Student: The target is a HEPN domain-containing protein from the Patescibacteria group.

Target sequence: MPYKDKSADWLFFAESDLKTAKAAFKEKIYHIVCFHCHQTMEKSFKAVLARHQRQIPKIHFLAVLFASIVPLEKPKLPEEEVLFMDRFYFPTRYPDTLPGSLPEGLPDKADAAKALEIAEKTLALIKNLLAKKKL

Starting antibody Fv, numbered sequentially along each chain: VH: EVQLVESGGGLVQPGGSLRLSCAASGFTISSHRMHWVRQAPGKGLEWVGAIGAYNGDTNYADSVKGRFTISADTSKNTAYLQMNSLRAEDTAVYYCAREGFRNSALYFDYWGQGTLVTVSS VL: DIQMTQSPSSLSASVGDRVTITCRASQVIARVLAWYQQKPGKAPKLLIYAASSLQSGVPSRFSGSGSGTDFTLTISSLQPEDFATYYCQQLVNEPATFGQGTKVEIK

Here is the predicted structure of the unmutated complex.
């Protein structure tokens, strides 16, 4: 029975998160921008794992996911940008914490703009890497 | 300053029950995930389980699942470990620990001093 | 579950020695690793979080390094108060898992 490549599903959801982040940026809701940019990167990395038939971990730490995909595709993405985005993963097990918030408060426009840049670059990079595996 | 104080340990026979308390001060447990970790005499550390005091979400080690129940009373700023059907292998010092989050990592930043549970006939 | 393997299980050292303890995870945990010190009859105490970040109040002779699966705790010049058992620990996923511990004894 042929394996079903779920990488396209992950990329579709990553794209949806990026579109949501861009819409939130226009509305100046910067913590929502940062949350969806984090989600864009998380799903982009999970798409790589899915393409390579790896078990998709229930992990939200981008640094862990990135380390898992480096041996598979070697994406040209600075680790410092991954760590920057990981700042917006505040454990969702705390019910009073807003998505995309920082321990010290809400991100500002500069944080959101940087998050959008990184998320958009990452999704484009991963889409390109995974497209090269087609005929 | 953050402090955690466990109490309720003691001697109990196999099949017995005991409830441990973890009284917190210097922070509000409703903002944190609280953990129980045990250490058998002369042995290493073993995770027992956790509770998000804010929503009651729990998780347990396989070795205690179905026998132990973690709860929290936010009005008393206290977490509890209810231990039922105790076995000799449950003999340990029981610690509570607070989950911390910084630099994209989770860890236990504060621990209580522990309370000894001895299960013996 | 993620298994944590420490080495060595014990070591003997003198005051002033450089001590190195290693920890290996069974799968990638990036930098999500903590080190704890435990003295007899006492609770564990956090030394290092995020693999290399020093907890407030911990002396600078303690340092951590590594990423991925392989991690090291170093004590640059062992002091009398450093004779203890050291544990590495991950909390990427529950259950939290610890190395078996490394007992550092006076020679």
């Amino acid at each position: 029975m042929p394996y079903k490549d779920k990488s396209a599903d992950w990329l579709f959801f990553a794209e949806s998160d990026l579109k949501t982040a861009k819409a939130a940026f226009k509305e100046k809701i910067y913590h929502i921008v940062c949350f969806h940019c984090h989600q864009t990167m998380e799903k982009s990395f999970k798409a790589v794992l899915a393409r390579h038939q790896r078990q998709i971990p229930k992990i939200h730490f981008l640094a862990v996911l990135f380390a898992s995909i480096v041996p598979l595709e070697k994406p040209k993405l600075p680790e410092e940008e991954v760590l920057f985005m990981d700042r917006f993963y505040f454990p969702t097990r705390y019910p009073d914490t807003l998505p995309g918030s920082l321990p010290e408060g809400l991100p500002d426009k500069a944080d959101a703009a940087k998050a959008l840049e990184i998320a958009e670059k990452t999704l484009a990079l991963i889409k390109n890497l995974l497209a090269k595996k087609k005929l | 300053e953050v402090q955690l104080v466990e109490s309720g340990g003691g001697l109990v026979q196999p099949g017995g029950s005991l409830r441990l308390s973890c009284a917190a001060s210097g922070f509000t447990i409703s903002s944190h995930r609280m953990h129980w970790v045990r250490q058998a005499p002369g042995k290493g550390l073993e995770w027992v389980g956790a509770i998000g005091a804010y929503n009651g979400d729990t998780n347990y080690a396989d070795s205690v699942k179905g026998r132990f129940t973690i709860s929290a009373d936010t009005s008393k700023n206290t977490a509890y470990l209810q231990m039922n059907s105790l076995r000799a292998e449950d003999t340990a010092v029981y610690y509570c620990a607070r989950e911390g989050f910084r630099n994209s990592a989770l860890y236990f930043d504060y621990w209580g001093q522990g309370t000894l549970v001895t299960v013996s006939s | 579950d993620i298994q944590m393997t420490q080495s060595p299980s014990s070591l003997s050292a003198s005051v002033g020695d450089r001590v190195t303890i290693t920890c290996r995870a069974s799968q990638v945990i990036a930098r999500v690793l903590a080190w704890y010190q435990q003295k007899p009859g006492k609770a564990p105490k956090l030394l290092i979080y995020a693999a290399s970040s020093l907890q407030s109040g911990v002396p600078s002779r303690f340092s951590g390094s590594g990423s991925g699966t392989d991690f090291t705790l170093t004590i640059s010049s062992l002091q009398p108060e450093d004779f203890a058992t050291y544990y590495c620990q991950q909390l990427v996923n529950e259950p939290a898992t610890f190395g078996q511990g490394t007992k550092v004894e006076i020679k």

Tutor: The complexes are modelled, so every structure and binding outcome here is a prediction rather than a measurement.

Student: Writing H: and L: for the binder's heavy and light chains, and leaving target residues unprefixed, is binding enhanced by H:Y54G, H:E99D, H:F101Y and H:S104Y together?

Tutor: No, predicted binding is greatly diminished. Originally, H:Tyr54 hydrogen-bonds to the Arg93 backbone and lies against Tyr94 and Pro95, while H:Glu99 forms a salt bridge with Arg93 and a hydrogen bond with Tyr94. H:Phe101 nestles against Phe61, Tyr89 and Phe90, and H:Ser104 meets Asp86. The variant has no reliable pose, and no single substitution can be blamed.

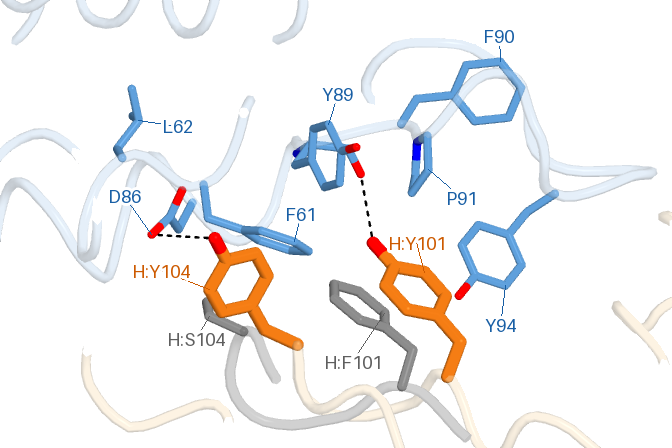
H:S104Y and H:F101Y near Phe61, Asp86, Tyr89 and Phe90, with old side chains gray, new ones orange and target residues blue. The close-ups each come from a single predicted structure, whose polar contacts are dashed; the text counts only contacts that most of the models share.

Student: If we introduce H:G100V, should we expect an improvement?

Tutor: Yes, improvement is expected, and we keep it. Neither residue holds a steady target contact, so contacts don't explain the gain. Valine may restrict the flexibility of CDR-H3.

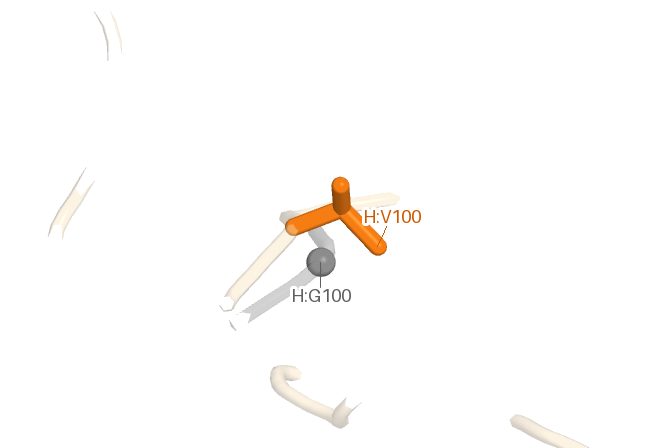
H:G100V, with no target residue close enough to draw.

Student: Should L:V92W bind worse than the best design so far?

Tutor: Yes, far worse in the prediction. L:Val92 in CDR-L3 sits against Ile59 and Val64, whereas tryptophan leaves the placement uncertain. Its large ring probably doesn't fit this hydrophobic spot.

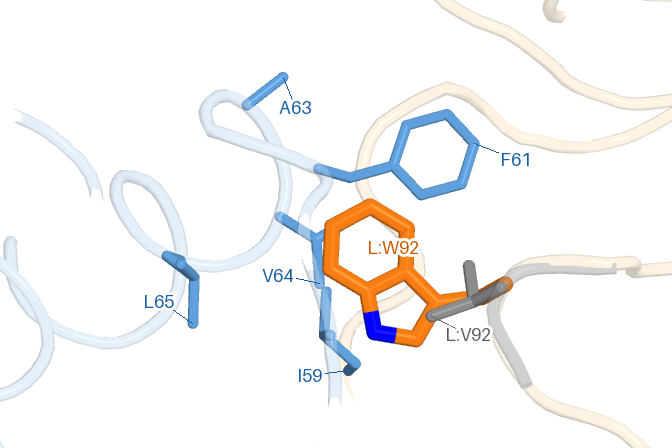
L:V92W overlaid on the earlier design's pose, near Ile59, Phe61 and Val64.

Student: What is the verdict on H:L106I: tighter, looser or the same?

Tutor: Looser, as modelled. H:Leu106 in CDR-H3 rests on Phe61, and isoleucine touches both Phe61 and Arg93. The added contact doesn't explain a decline, though branching nearer the backbone might suit the loop less well.

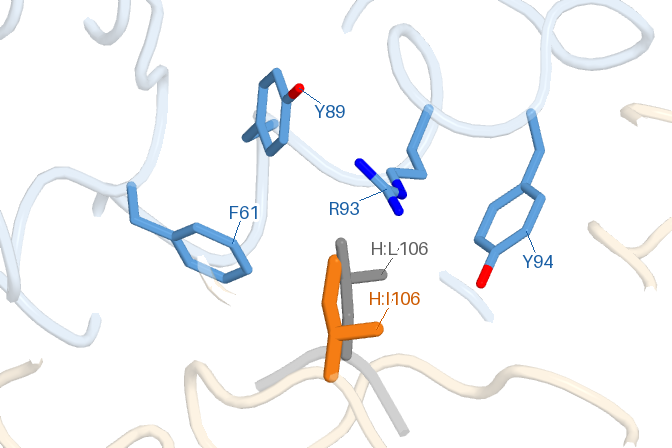
H:L106I near Phe61, Tyr89 and Arg93.

Student: Do H:Y54W and H:L106K enhance binding?

Tutor: No, computed binding drops sharply, with no dependable pose. The pair replaces the tyrosine lying on Tyr94 and Pro95 and the leucine on Phe61. Lysine may be unwelcome on that hydrophobic ring, but its effect can't be separated from tryptophan's.

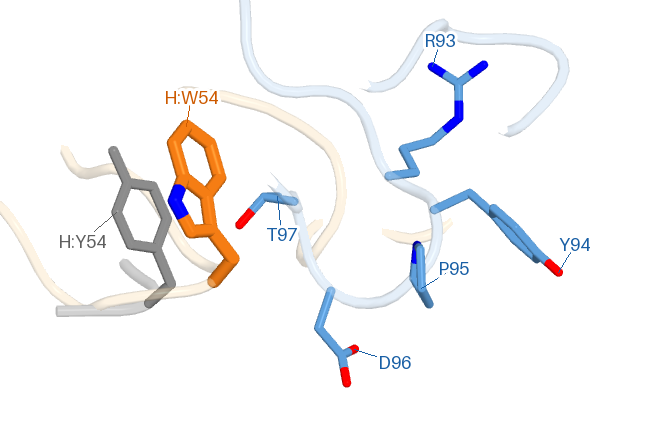
H:Y54W near Tyr94, Pro95 and Asp96.

Student: Should we expect H:S31A, H:N55R, H:E99R and L:I29L to improve the binder?

Tutor: No, expect a steep decline, and the pose is unresolved. H:Ser31 and H:Asn55 have no steady contacts to lose, and L:Ile29 only grazes Val64. My suspect is H:E99R, which replaces Arg93's salt-bridge partner with a like charge, though this round doesn't isolate it.

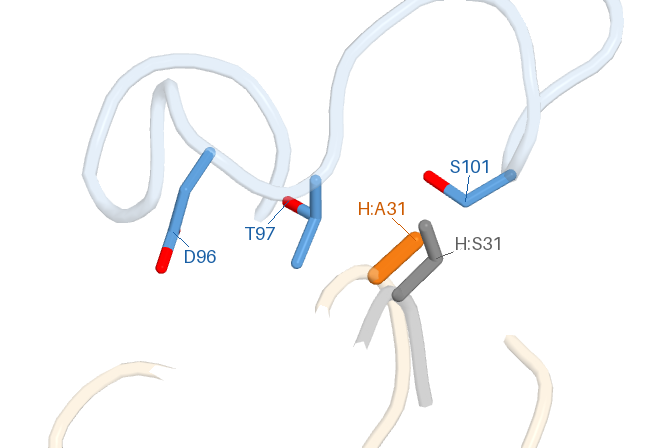
H:S31A near Asp96, Thr97 and Ser101.

Student: Would H:F101L with H:S104Y fall below the best design so far?

Tutor: Yes, it is predicted to bind far worse, with no trustworthy placement. H:Phe101 lies against Phe61 and Phe90, while H:Ser104 brushes Phe61, Leu83 and Asp86. Losing aromatic packing could be responsible, as could crowding by tyrosine.

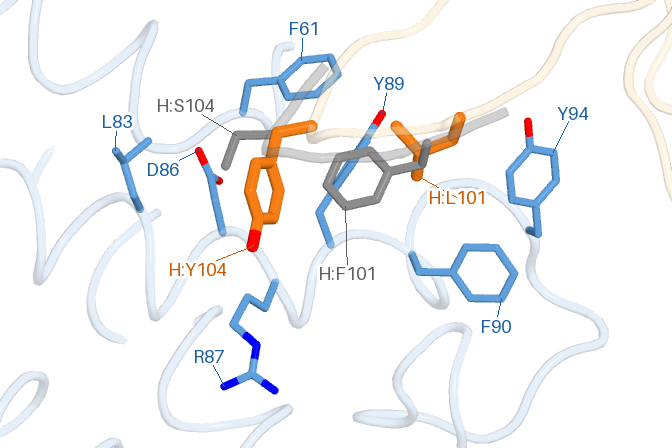
H:F101L and H:S104Y near Phe61, Leu83, Asp86 and Phe90.

Student: Tighter, looser or the same for H:N55F with H:L106R?

Tutor: Much looser, by prediction, and without a settled pose. H:Asn55 has no lasting contact, but H:Leu106 covers Phe61. Both variants with a positive charge at H:106 fare badly, perhaps because Arg93 is nearby, although each carries another substitution.

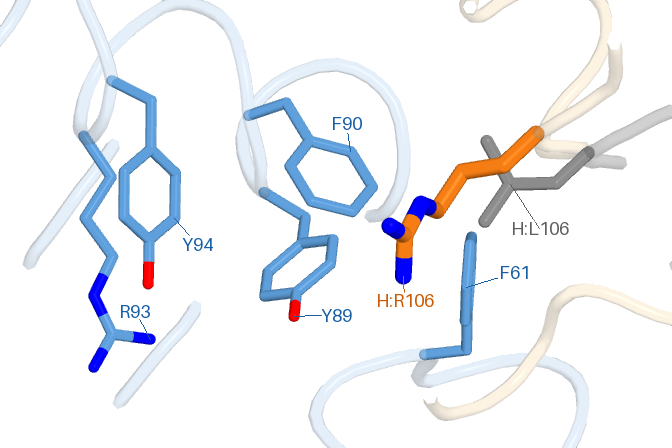
H:L106R near Phe61, Tyr89 and Arg93.

Student: Is binding enhanced by H:A105S?

Tutor: No, predicted binding is essentially unaltered, so alanine stays. Both residues just skim Phe61, and the added hydroxyl apparently finds nothing useful to do.

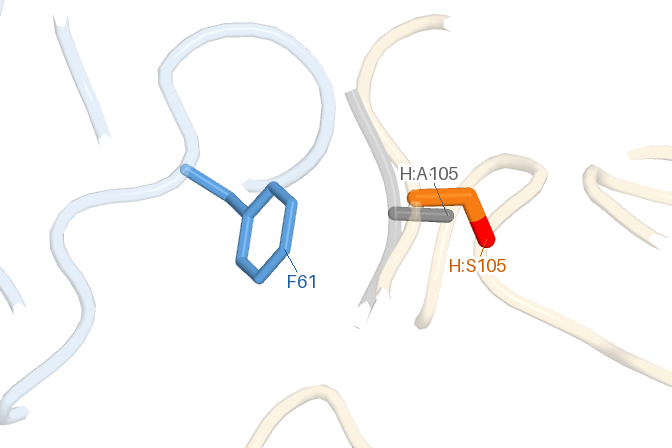
H:A105S beside Phe61.

Student: If we introduce L:V92M, should the binder improve?

Tutor: No, expect a large decline. Valine's fit against Ile59 and Val64 gives way to an uncertain pose. Methionine is hydrophobic too, so this result and tryptophan's suggest limited room.

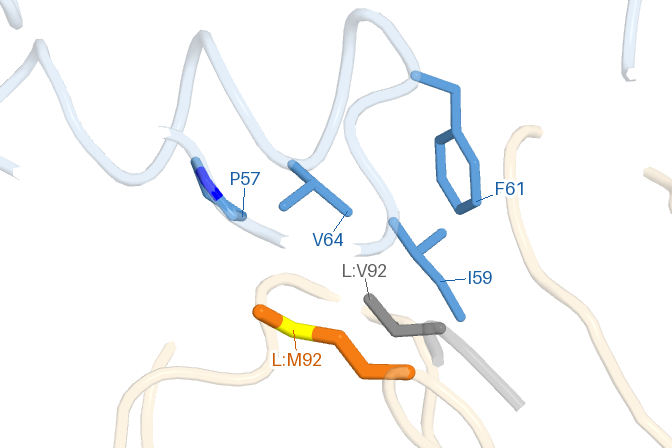
L:V92M near Ile59, Phe61 and Val64.

Student: Should the combination of H:Y54F, H:E99R, H:S104H and L:E94N bind worse?

Tutor: Yes, far worse in the model, which cannot place it reliably. H:Tyr54's packing on Tyr94 and Pro95 and H:Ser104's light contacts may be disturbed. More strikingly, H:Glu99 and L:Glu94 each form a salt bridge with Arg93, and removing both acids plausibly drives the loss.

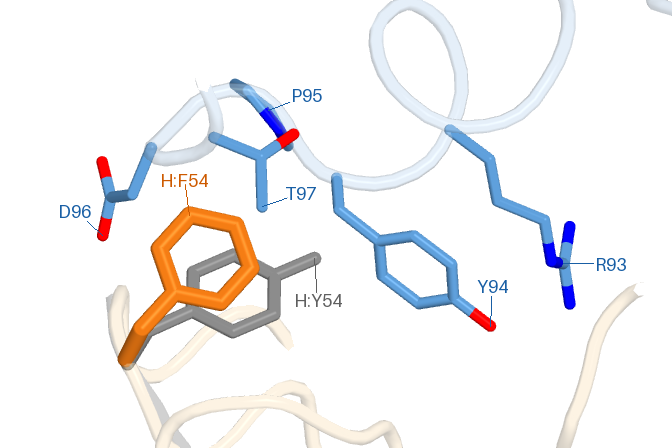
H:Y54F overlaid on the earlier design's pose, near Tyr94, Pro95 and Asp96.

Student: What is the verdict on H:Y54R alone?

Tutor: The same predicted binding, so it isn't adopted. This CDR-H2 position trades tyrosine's contacts with Tyr94 and Pro95 for packing and a salt bridge with Asp96. The gain and loss seem to cancel.

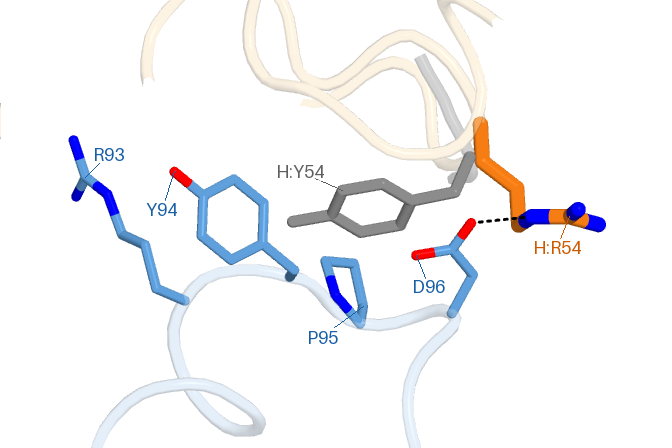
H:Y54R near Tyr94, Pro95 and Asp96.

Student: Do H:S104E and L:V32L enhance binding?

Tutor: Yes, predicted binding is enhanced, and both carry forward. Where serine only brushes the target, H:Glu104 packs against helical Asp86 and Arg87. Arg87 may make its charge welcome, though no salt bridge appears. L:Leu32 in CDR-L1 retains valine's contact with Phe61. Either substitution could supply the gain.

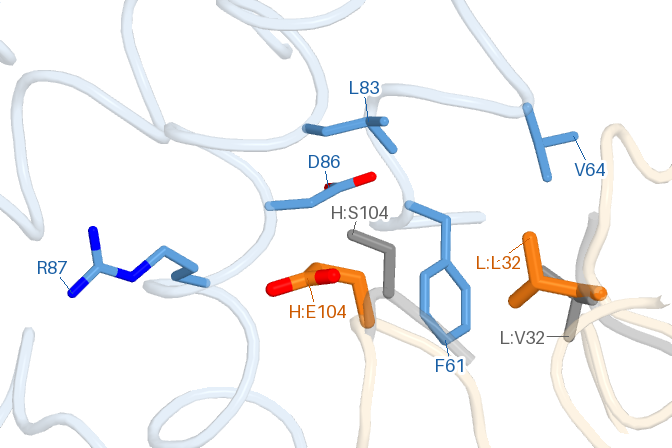
H:S104E and L:V32L near Phe61, Val64, Asp86 and Arg87.

Student: Should we expect an improvement from L:V92S?

Tutor: No, expect a decline. Serine only grazes Ile59, Phe61 and Val64. Elsewhere, L:Leu32 picks up Val64 and L:Asn93 picks up Ile59, while H:Tyr54 loses a contact it has by now made with Asp96. Serine seems too small and polar to replace valine's packing.

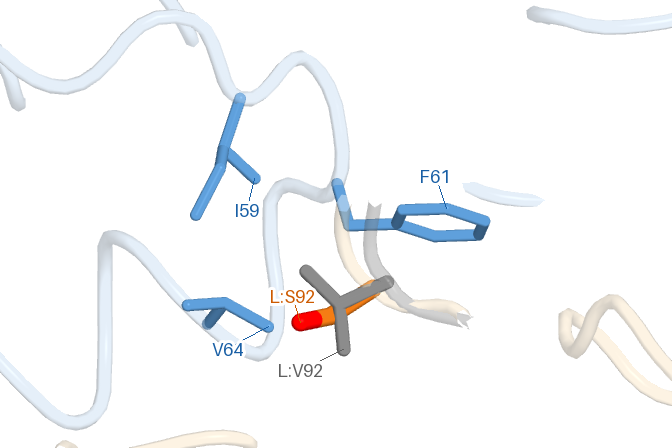
L:V92S near Ile59, Phe61 and Val64.

Student: Would H:R33W, H:G52N, L:L91F and L:E94D bind worse than the best design so far?

Tutor: No, this variant should bind better, and we keep all four. H:Arg33 in CDR-H1 puts a like charge beside Arg93, whereas tryptophan packs against Arg93 and Tyr94 and hydrogen-bonds to the Arg93 backbone. L:Phe91 presses on Arg93, which leucine hardly reaches, and L:Asp94 preserves the salt bridge. H:Asn52 adds faint contacts with Arg93, Pro95 and Asp96, where glycine has no steady ones.

Elsewhere, H:Phe101 gains Pro103, H:Leu106 gains Tyr89 and L:Arg31 gains Leu83. Relieving repulsion and surrounding Arg93 with rings plausibly helps, but the credit belongs to the set.

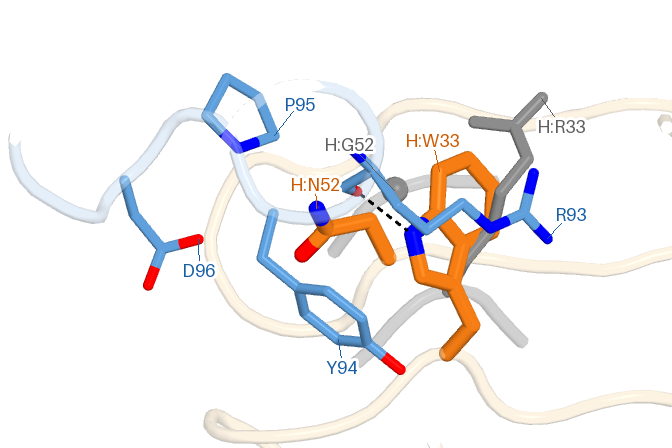
H:R33W and H:G52N near Arg93, Tyr94, Pro95 and Asp96.

Student: Tighter, looser or the same for H:Y54K?

Tutor: Tighter, as predicted, and it stays. Tyrosine and lysine both lie against Asp96, so the contacts don't explain the gain. Lysine may complement that acid's charge, but no salt bridge appears, and arginine's brings no gain in the earlier design.

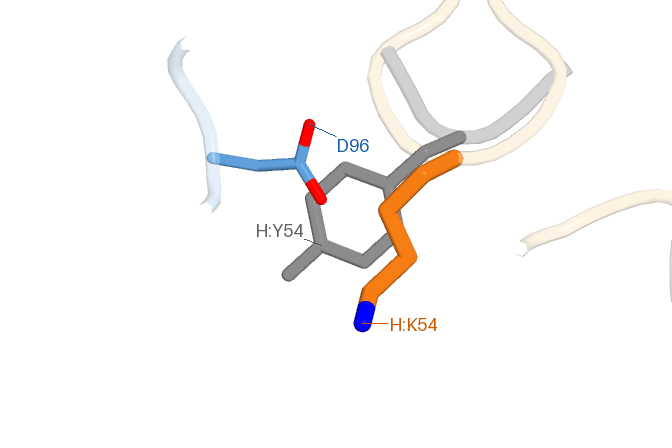
H:Y54K beside Asp96.

Student: Which design is best overall?

Tutor: The one combining H:R33W, H:G52N, H:Y54K, H:G100V, H:S104E, L:V32L, L:L91F and L:E94D. It is predicted to bind far better than the start, with a confidently modelled interface.

Final sequence: VH: EVQLVESGGGLVQPGGSLRLSCAASGFTISSHWMHWVRQAPGKGLEWVGAINAKNGDTNYADSVKGRFTISADTSKNTAYLQMNSLRAEDTAVYYCAREVFRNEALYFDYWGQGTLVTVSS VL: DIQMTQSPSSLSASVGDRVTITCRASQVIARLLAWYQQKPGKAPKLLIYAASSLQSGVPSRFSGSGSGTDFTLTISSLQPEDFATYYCQQFVNDPATFGQGTKVEIK

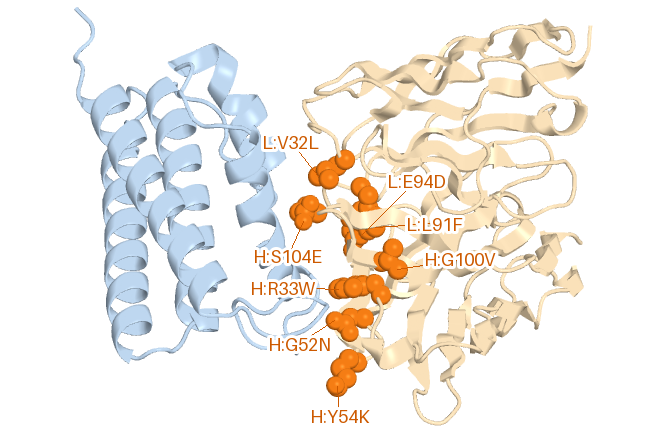
The whole final complex, with the target pale blue, the binder pale orange and side chains that differ from the start as orange spheres.

Student: What does this target want from a binder?

Tutor: The predictions favor surrounding Arg93 with acids, H:Glu99 and L:Asp94, and aromatic rings, H:Trp33 and L:Phe91. They favor hydrophobic cover for Phe61 from H:Phe101, H:Leu106 and L:Leu32, with H:Phe101 also reaching Tyr89 and Phe90. Ile59 and Val64 suit a compact valine at L:92. The best design also places H:Glu104 by Arg87 and H:Lys54 by Asp96, and has valine at H:100 despite its lack of steady contact.

They argue against larger or polar residues at L:92 and isoleucine at H:106. Less certainly, since the evidence comes from combined substitutions, they disfavor positive charge at H:33, H:99 or H:106, tyrosine at H:104, and replacing H:Phe101.